The starting design is a 64-residue minibinder that lays two helices against a mostly helical surface of FliS, a flagellar secretion chaperone from Clostridium.

Target sequence: MQNLGGYNAYRNNSVNYASKNQLLLMLVDGAVKFSKLALKGIEEKNVSLAHENLIKTQNIFNELIVTLDVEAGGEWAKNLRSVYGFIVESLVKANLTKSKEEMEKVLSLVIDVRNLWHEAYEKSIKEA

Starting binder: NPKTLQGPPTKETIRAFLRASIRVLKAIVAVDNGELDHLSPEERARIRQAGLEFLDRFLAAQGR

Predicted starting complex, target first:
Amino acid sequence: MQNLGGYNAYRNNSVNYASKNQLLLMLVDGAVKFSKLALKGIEEKNVSLAHENLIKTQNIFNELIVTLDVEAGGEWAKNLRSVYGFIVESLVKANLTKSKEEMEKVLSLVIDVRNLWHEAYEKSIKEA
Amino acid sequence: NPKTLQGPPTKETIRAFLRASIRVLKAIVAVDNGELDHLSPEERARIRQAGLEFLDRFLAAQGR
């Protein structure tokens, strides 16, 4: 099978450039969605729904930590990494306790992270 | 400084950090929408430039 090497390489490069910011935006939207489902699970005493969605939310913030370039973002990015770490710890605590109050507090922080990303992308598109 | 953690990491200091960062980005639009027209043109330019510099740093750290 002969491939179209130049054409395929061009397509792959274009997809790679276009997708990273959109993927991160989709991840933070997902974090809010899963956090809300986890709160619903806690309120309804549905342990499986709460657990599964808390784990999904935690996995998203672990990905944000792994992809964060503190060298490029300086002191602010170092602080953001601490914020992500605190959110992960708070998600673990909410999962262990099934506390509505703990879940509501961390949900507020997850929403603020999502809002930060949305503001950044909206501004980056308009300024481009 | 609205974009730094103010003291030890707690739910309150982290929320303040995130919301201050959001406000810096929103200020770009507020200048462009005329919401800060009561300020001098020089003050508006400084606010807009600070917002753009922060946006560049944020995208370099986490986006692209």

Helix 1 runs from target V83 and F86 past D112 toward E119 and K123. Helix 2 comes back across target A120, W117 and W76 to the loop at L68 and D69. All structures and binding changes here come from a computer's assessment of each variant's predicted interface, and none is measured. Each design is built on the best so far, the working design, and compared with it. Mutations are always in the binder.

The first design is V29->D, in helix 1, where the valine rests against target K123. Going by the prediction, this makes the binder far superior to the start. The aspartate keeps that contact and forms salt bridges with target K123 and K126, while binder K26 gains one with E119. Pairing with the lysines probably outweighs the cost of sitting near the like charge of target E119. This becomes the working design.

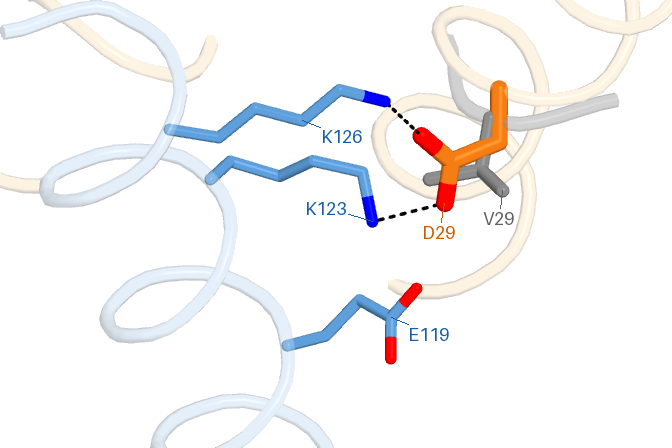
V29->D beside target E119, K123 and K126, with the old side chain gray, the new one orange and target residues blue. In every panel, a dashed line is a polar contact in that particular model; the discussion ignores those that don't recur across predictions.

Next come K11->A and R64->A. K11, in helix 1, lies against target K105 and L109, and the terminal R64 touches target Y17 and makes a backbone hydrogen bond to K20. The predicted effect on binding is essentially nil. A11 meets target F86 instead, and A64 stays on Y17 while its backbone bond moves to N21. Neither long side chain seems essential, but a tie leaves the working design unchanged.

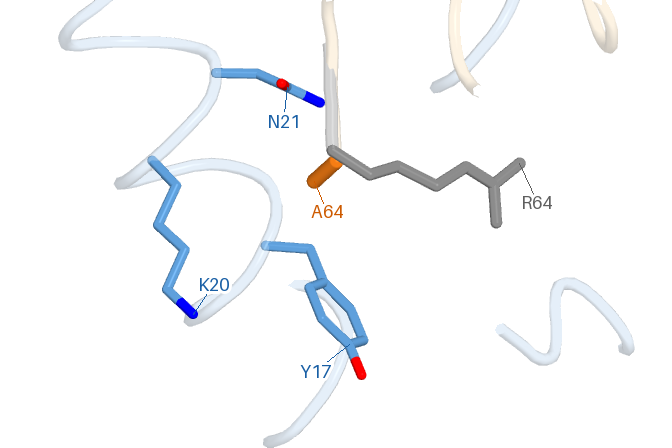
R64->A with target Y17, K20 and N21.

L5->G and F54->Y change a loop leucine that touches target N79 and a helix 2 phenylalanine on target W76. If both are made, the binder is expected to bind worse. Y54 still meets W76, but G5 has no lasting contact. Binder S21 also loses its hydrogen bond to W76, and binder F58 shifts from W76 to L80. A looser loop or the added hydroxyl could be unsettling this patch, and the pair is dropped.

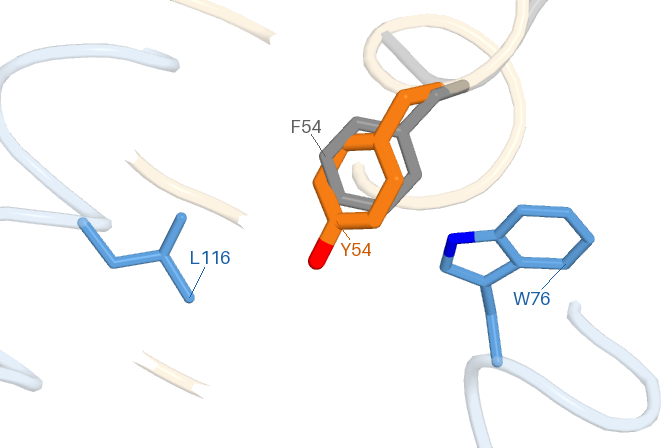
F54->Y with target W76 and L116.

K11->P puts proline in place of the lysine lying on target K105 and L109. After this mutation, predicted affinity is level with the working design. Like alanine, the proline contacts target F86. Proline usually disrupts helices, but it is probably tolerated this near the start of one, where the backbone NH needs no helical partner. K11 stays.

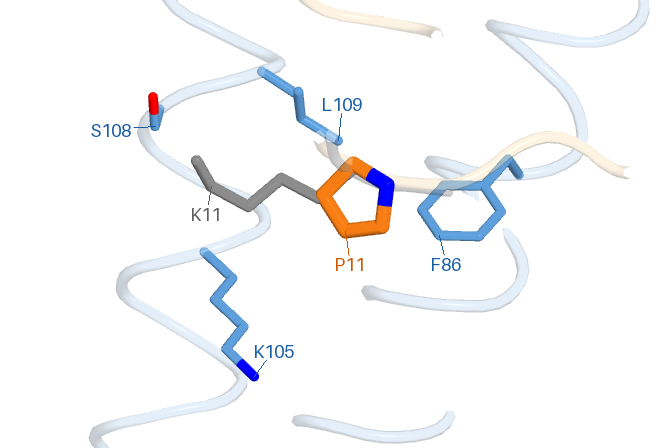
K11->P with target F86, K105, S108 and L109.

Now take L18->S with Q62->V. L18, in helix 1, sits against target V83, D112 and V113. Q62, in helix 2, hydrogen-bonds to target T67, Y84 and the backbone of L64, and touches L68 and W117. There is reason to expect weaker binding from this pair. S18 only grazes D112, and V62 contacts target L24 and W117 without the hydrogen bonds. Lost nonpolar packing at 18 is a plausible cause, though the mutations aren't separated. Neither is kept.

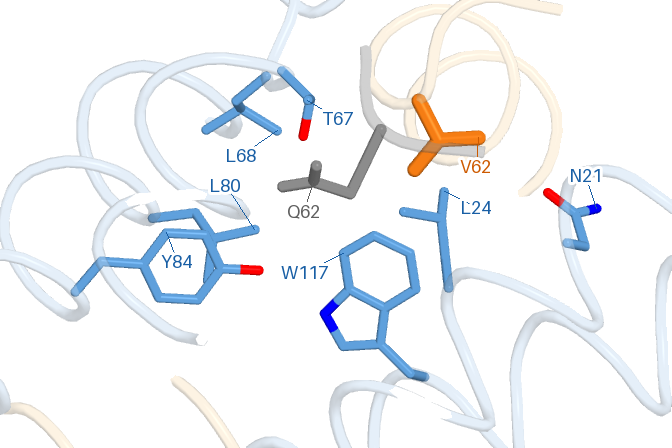
Q62->V with target L24, T67, L68, Y84 and W117 among the surrounding residues.

G63->M adds a side chain at the end of helix 2, where the glycine just brushes target K20, N21, L24 and W117. The resulting binder is predicted to be inferior to the working design. The methionine lies against target N21, L24, W117 and Y121, so added contact brings no benefit. Perhaps the space is too tight, or the helix end prefers glycine's backbone freedom. G63 stays.

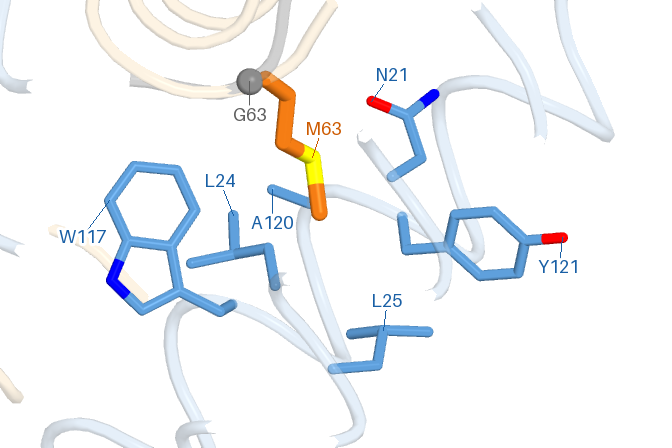
G63->M with target N21, L24, L25, W117, A120 and Y121.

L5->M replaces the loop leucine on target N79 with a more flexible nonpolar residue. For predicted binding, the change is neutral. Methionine holds on to N79 and also reaches target V83, apparently doing much the same job as leucine, which stays in place.

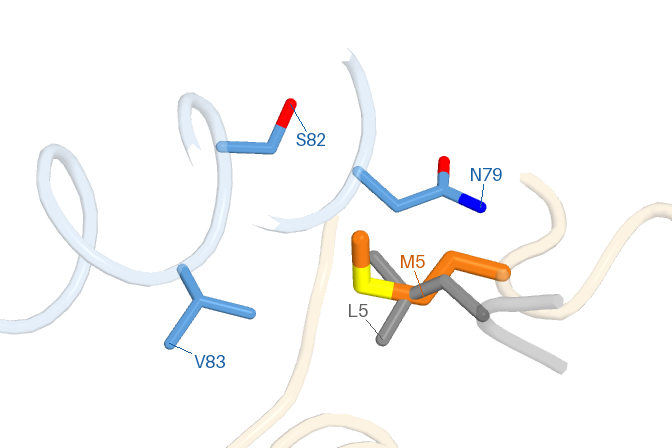
L5->M with target N79, S82 and V83.

A60->G and A61->G remove neighboring methyl groups from helix 2. A60 skims target D69 and A72, and A61 shares a backbone-to-backbone hydrogen bond with D69. With both glycines in, the binder is predicted to bind worse. Those contacts survive, but binder F17 loses target L80 and binder S21 loses its bond to W76. Consecutive glycines likely destabilize the helix, with effects that spread across the interface. The alanines stay.

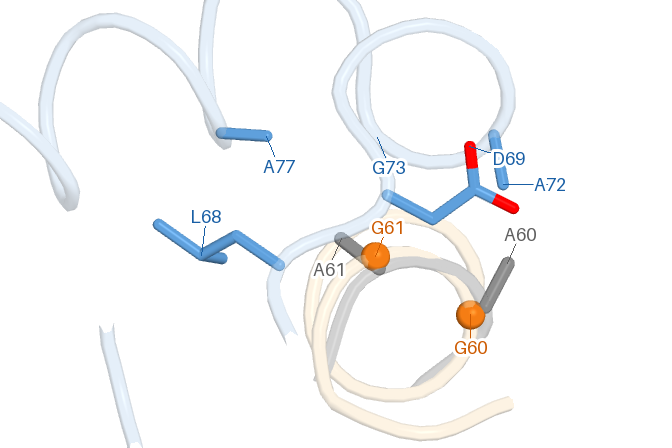
A60->G and A61->G with target L68, D69, A72, G73 and A77.

R15->M and A61->L alter a helix 1 arginine in light contact with target L109 and D112, and that same alanine bonded to D69. The result is a large loss in computed affinity. M15 remains peripheral, while L61 keeps the backbone bond and presses against target L68, W76 and A77. The hydrogen bonds from binder S21 to W76 and binder Q62 to Y84 disappear. Crowding by leucine would fit, although losing the arginine's charge may contribute. Both are discarded.

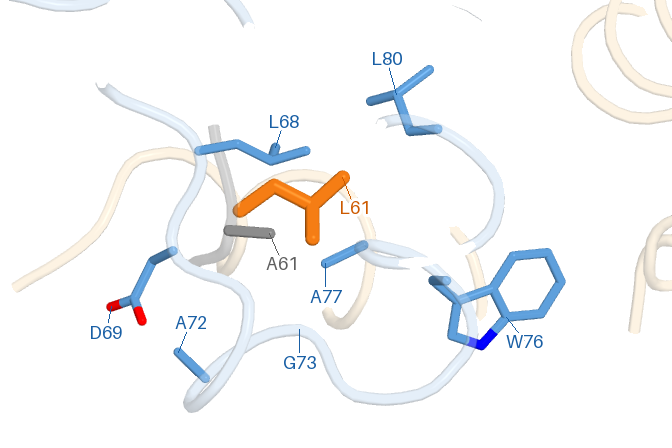
A61->L with target L68, D69, A72, G73, W76, A77 and L80.

I28->K puts a positive charge in helix 1 where isoleucine leans on target K123. The expectation from the model is weaker binding. The lysine makes a salt bridge with target E127, but farther away binder Q62 loses its contacts with L64, T67 and L68. An exposed salt bridge may not repay the lost nonpolar contact, especially with positive target residues nearby. I28 stays.

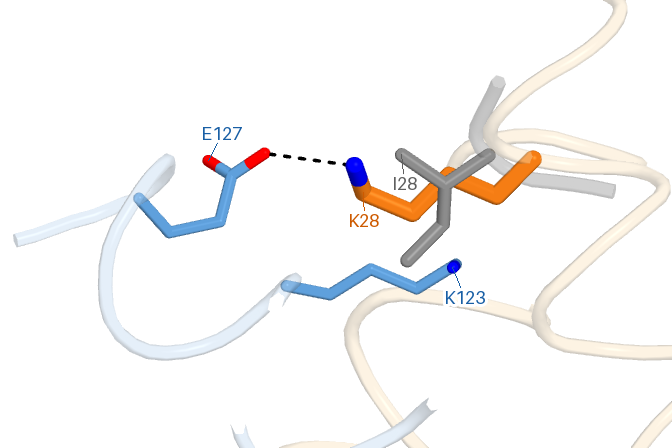
I28->K with target K123 and E127.

L18->N and S21->F both fall in helix 1, at the leucine on target V83, D112 and V113 and the serine bonded to target W76. As modelled, this binder is far inferior to the working design and is set aside. It cannot be placed reliably on the target, so there are no new contacts to interpret. Burying a polar amide and forcing a ring into a serine's space are both plausible problems.

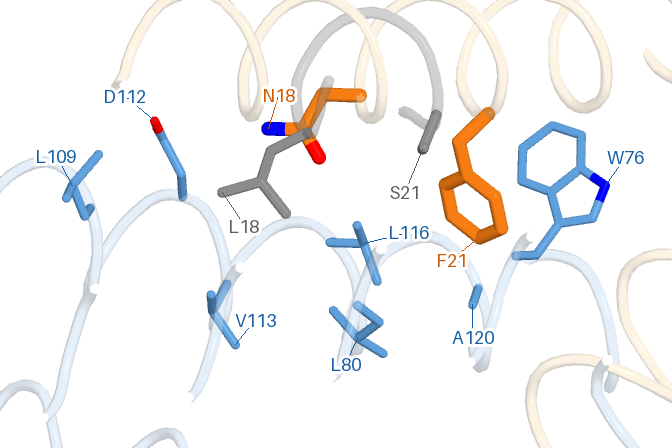
L18->N and S21->F with target W76, L80, L109, D112, V113, L116 and A120.

G63->Y tries an aromatic ring at the glycine lying just within reach of target K20, N21, L24 and W117. The prediction for binding is unfavorable. Tyrosine settles against N21 and L24. Since methionine also lost ground, the position seems to dislike bulk or to need glycine's flexibility, and the glycine is retained.

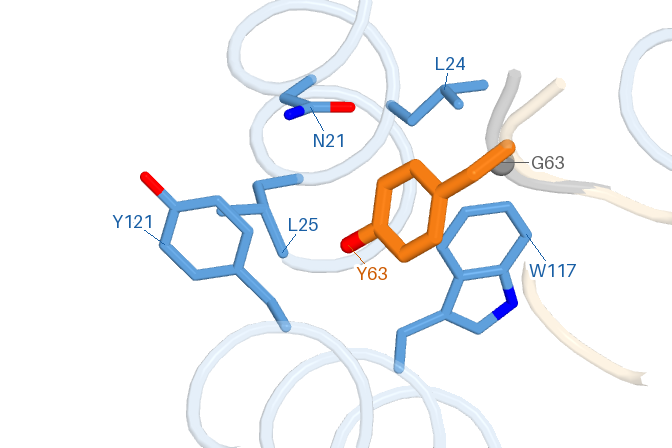
G63->Y with target N21, L24, L25, W117 and Y121.

I14->V and D32->L sit toward opposite ends of helix 1. I14 nestles among target V83, F86 and L109, and D32 is near the like-charged target E127. If these are made together, predicted binding gets worse. V14 keeps the same partners, and L32 hardly reaches E127. Removing a repulsion might have been expected to help, so the contacts don't explain the result. The working design stands.

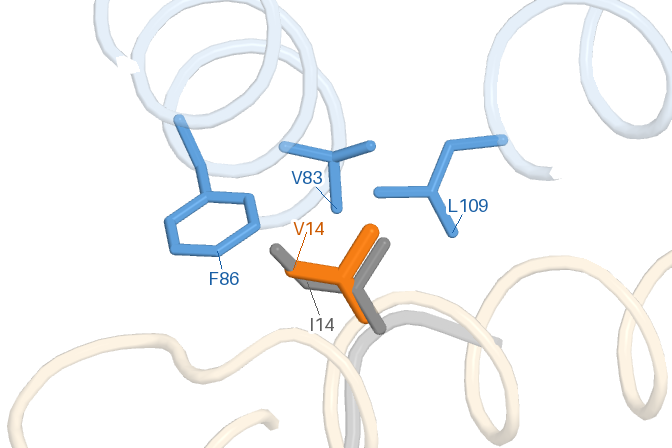
I14->V with target V83, F86 and L109.

L59->T and Q62->T put threonines into helix 2. L59 touches target S124, while Q62 bonds to target L64, T67 and Y84 and lies against L68 and W117. After both mutations, computed affinity is about even with the working design. T59 only brushes target Y17, T62 keeps just W117, and binder L55 picks up S124. This suggests the glutamine's hydrogen bonds matter less than they appear to, which casts more suspicion on L18->S in the earlier pair. Neither threonine is adopted.

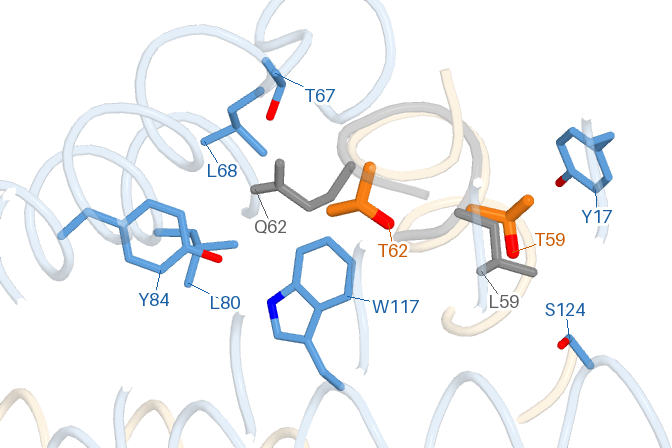
L59->T and Q62->T with target Y17, T67, L68, L80, Y84, W117 and S124.

P2->Y changes a proline in the N-terminal loop that has no consistent target contact. The model gives reason to expect neither stronger nor weaker binding. Tyrosine grazes target W76, and binder K3 gains a backbone hydrogen bond to N79. Contacts from a presumably mobile end may be worth little, and P2 stays.

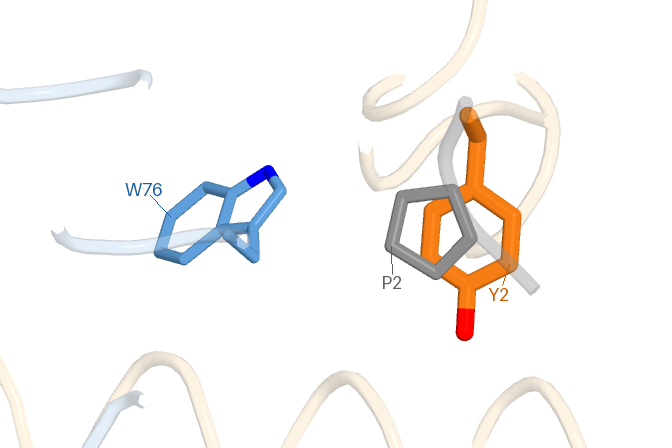
P2->Y with target W76.

Another design combines I14->V with F58->A. I14 sits on target V83, F86 and L109, and the F58 ring in helix 2 lies among target W76, L116, W117 and A120. The pair is predicted to make the binder superior to the working design. V14 keeps its partners, A58 still touches W76 and W117, and binder Q62 gains target L24. Removing the ring may let helix 2 seat more comfortably against the tryptophans. Neither mutation is tested alone, however, so the credit belongs to the pair, and both join the working design.

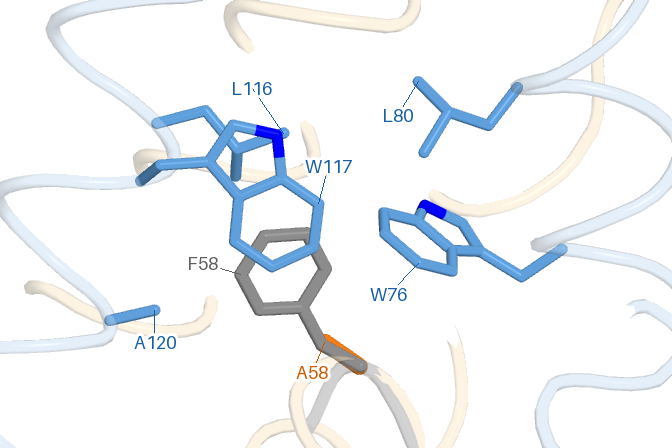
F58->A with target W76, L80, L116, W117 and A120.

On that background come K11->Q and F54->H. Here K11 touches target F86, K105 and L109, and F54 rests on target W76. The modelled effect on binding is negligible. Q11 stays against K105 and L109 and hydrogen-bonds to the K105 backbone, while H54 keeps a flat ring on W76. Each seems an adequate substitute, but neither is carried forward.

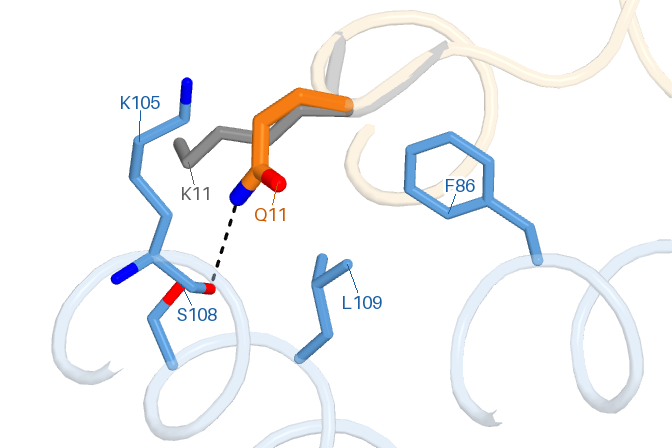
K11->Q with target F86, K105, S108 and L109.

P9->I replaces a loop proline that rests against target F86. With this mutation, the binder is expected to bind about equally well. Isoleucine touches the same ring, suggesting that either nonpolar side chain will serve. P9 stays.

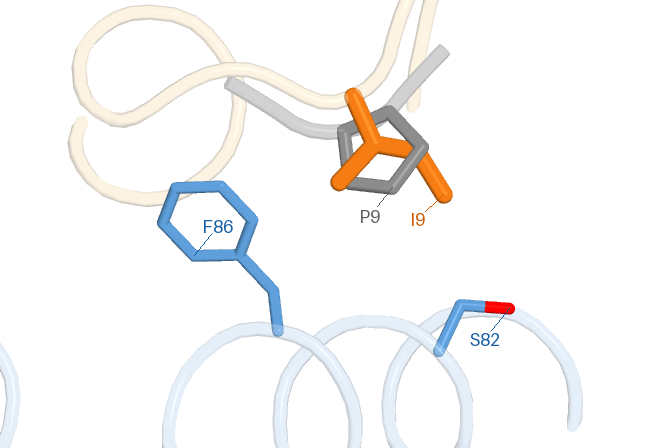
P9->I with target S82 and F86.

The best design overall carries I14->V, V29->D and F58->A. It has a confidently modelled interface and is predicted to bind far better than the start.

Final binder: NPKTLQGPPTKETVRAFLRASIRVLKAIDAVDNGELDHLSPEERARIRQAGLEFLDRALAAQGR

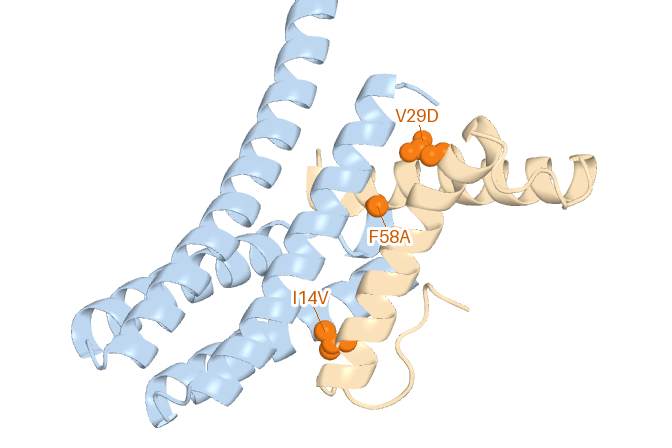
The final complex, with the target pale blue, the binder pale orange and the changed side chains V14, D29 and A58 as orange spheres.

For this target, the predictions favor a nonpolar stripe along helix 1 with complementary charges beside it. Binder V14, F17, L18, I22 and L25 cover the target from V83, F86 and L109 across to L116 and A120. The clearest single preference is for aspartate at binder 29, facing target K123 and K126. Binder R19 and K26 pair with target D112 and E119, while position 28 does better with isoleucine than lysine. Serine at 21 looks worth keeping, since the designs that lose its bond to target W76 all fare worse, though each carries more than one mutation.

On helix 2, the predictions favor small residues close to the target: alanine at 58 (tested together with valine at 14), alanine at 61 by target D69, and glycine at 63. Phenylalanine or histidine at 54 can cover target W76. Binder positions 2, 9 and 11 tolerate the substitutions tried, 5 accepts methionine, and 59 and 62 accept threonines together. The things to avoid are bulk at 63 and, on the less certain evidence of paired mutations, bulk at 21 or 61, a polar residue at 18, and consecutive glycines at 60 and 61.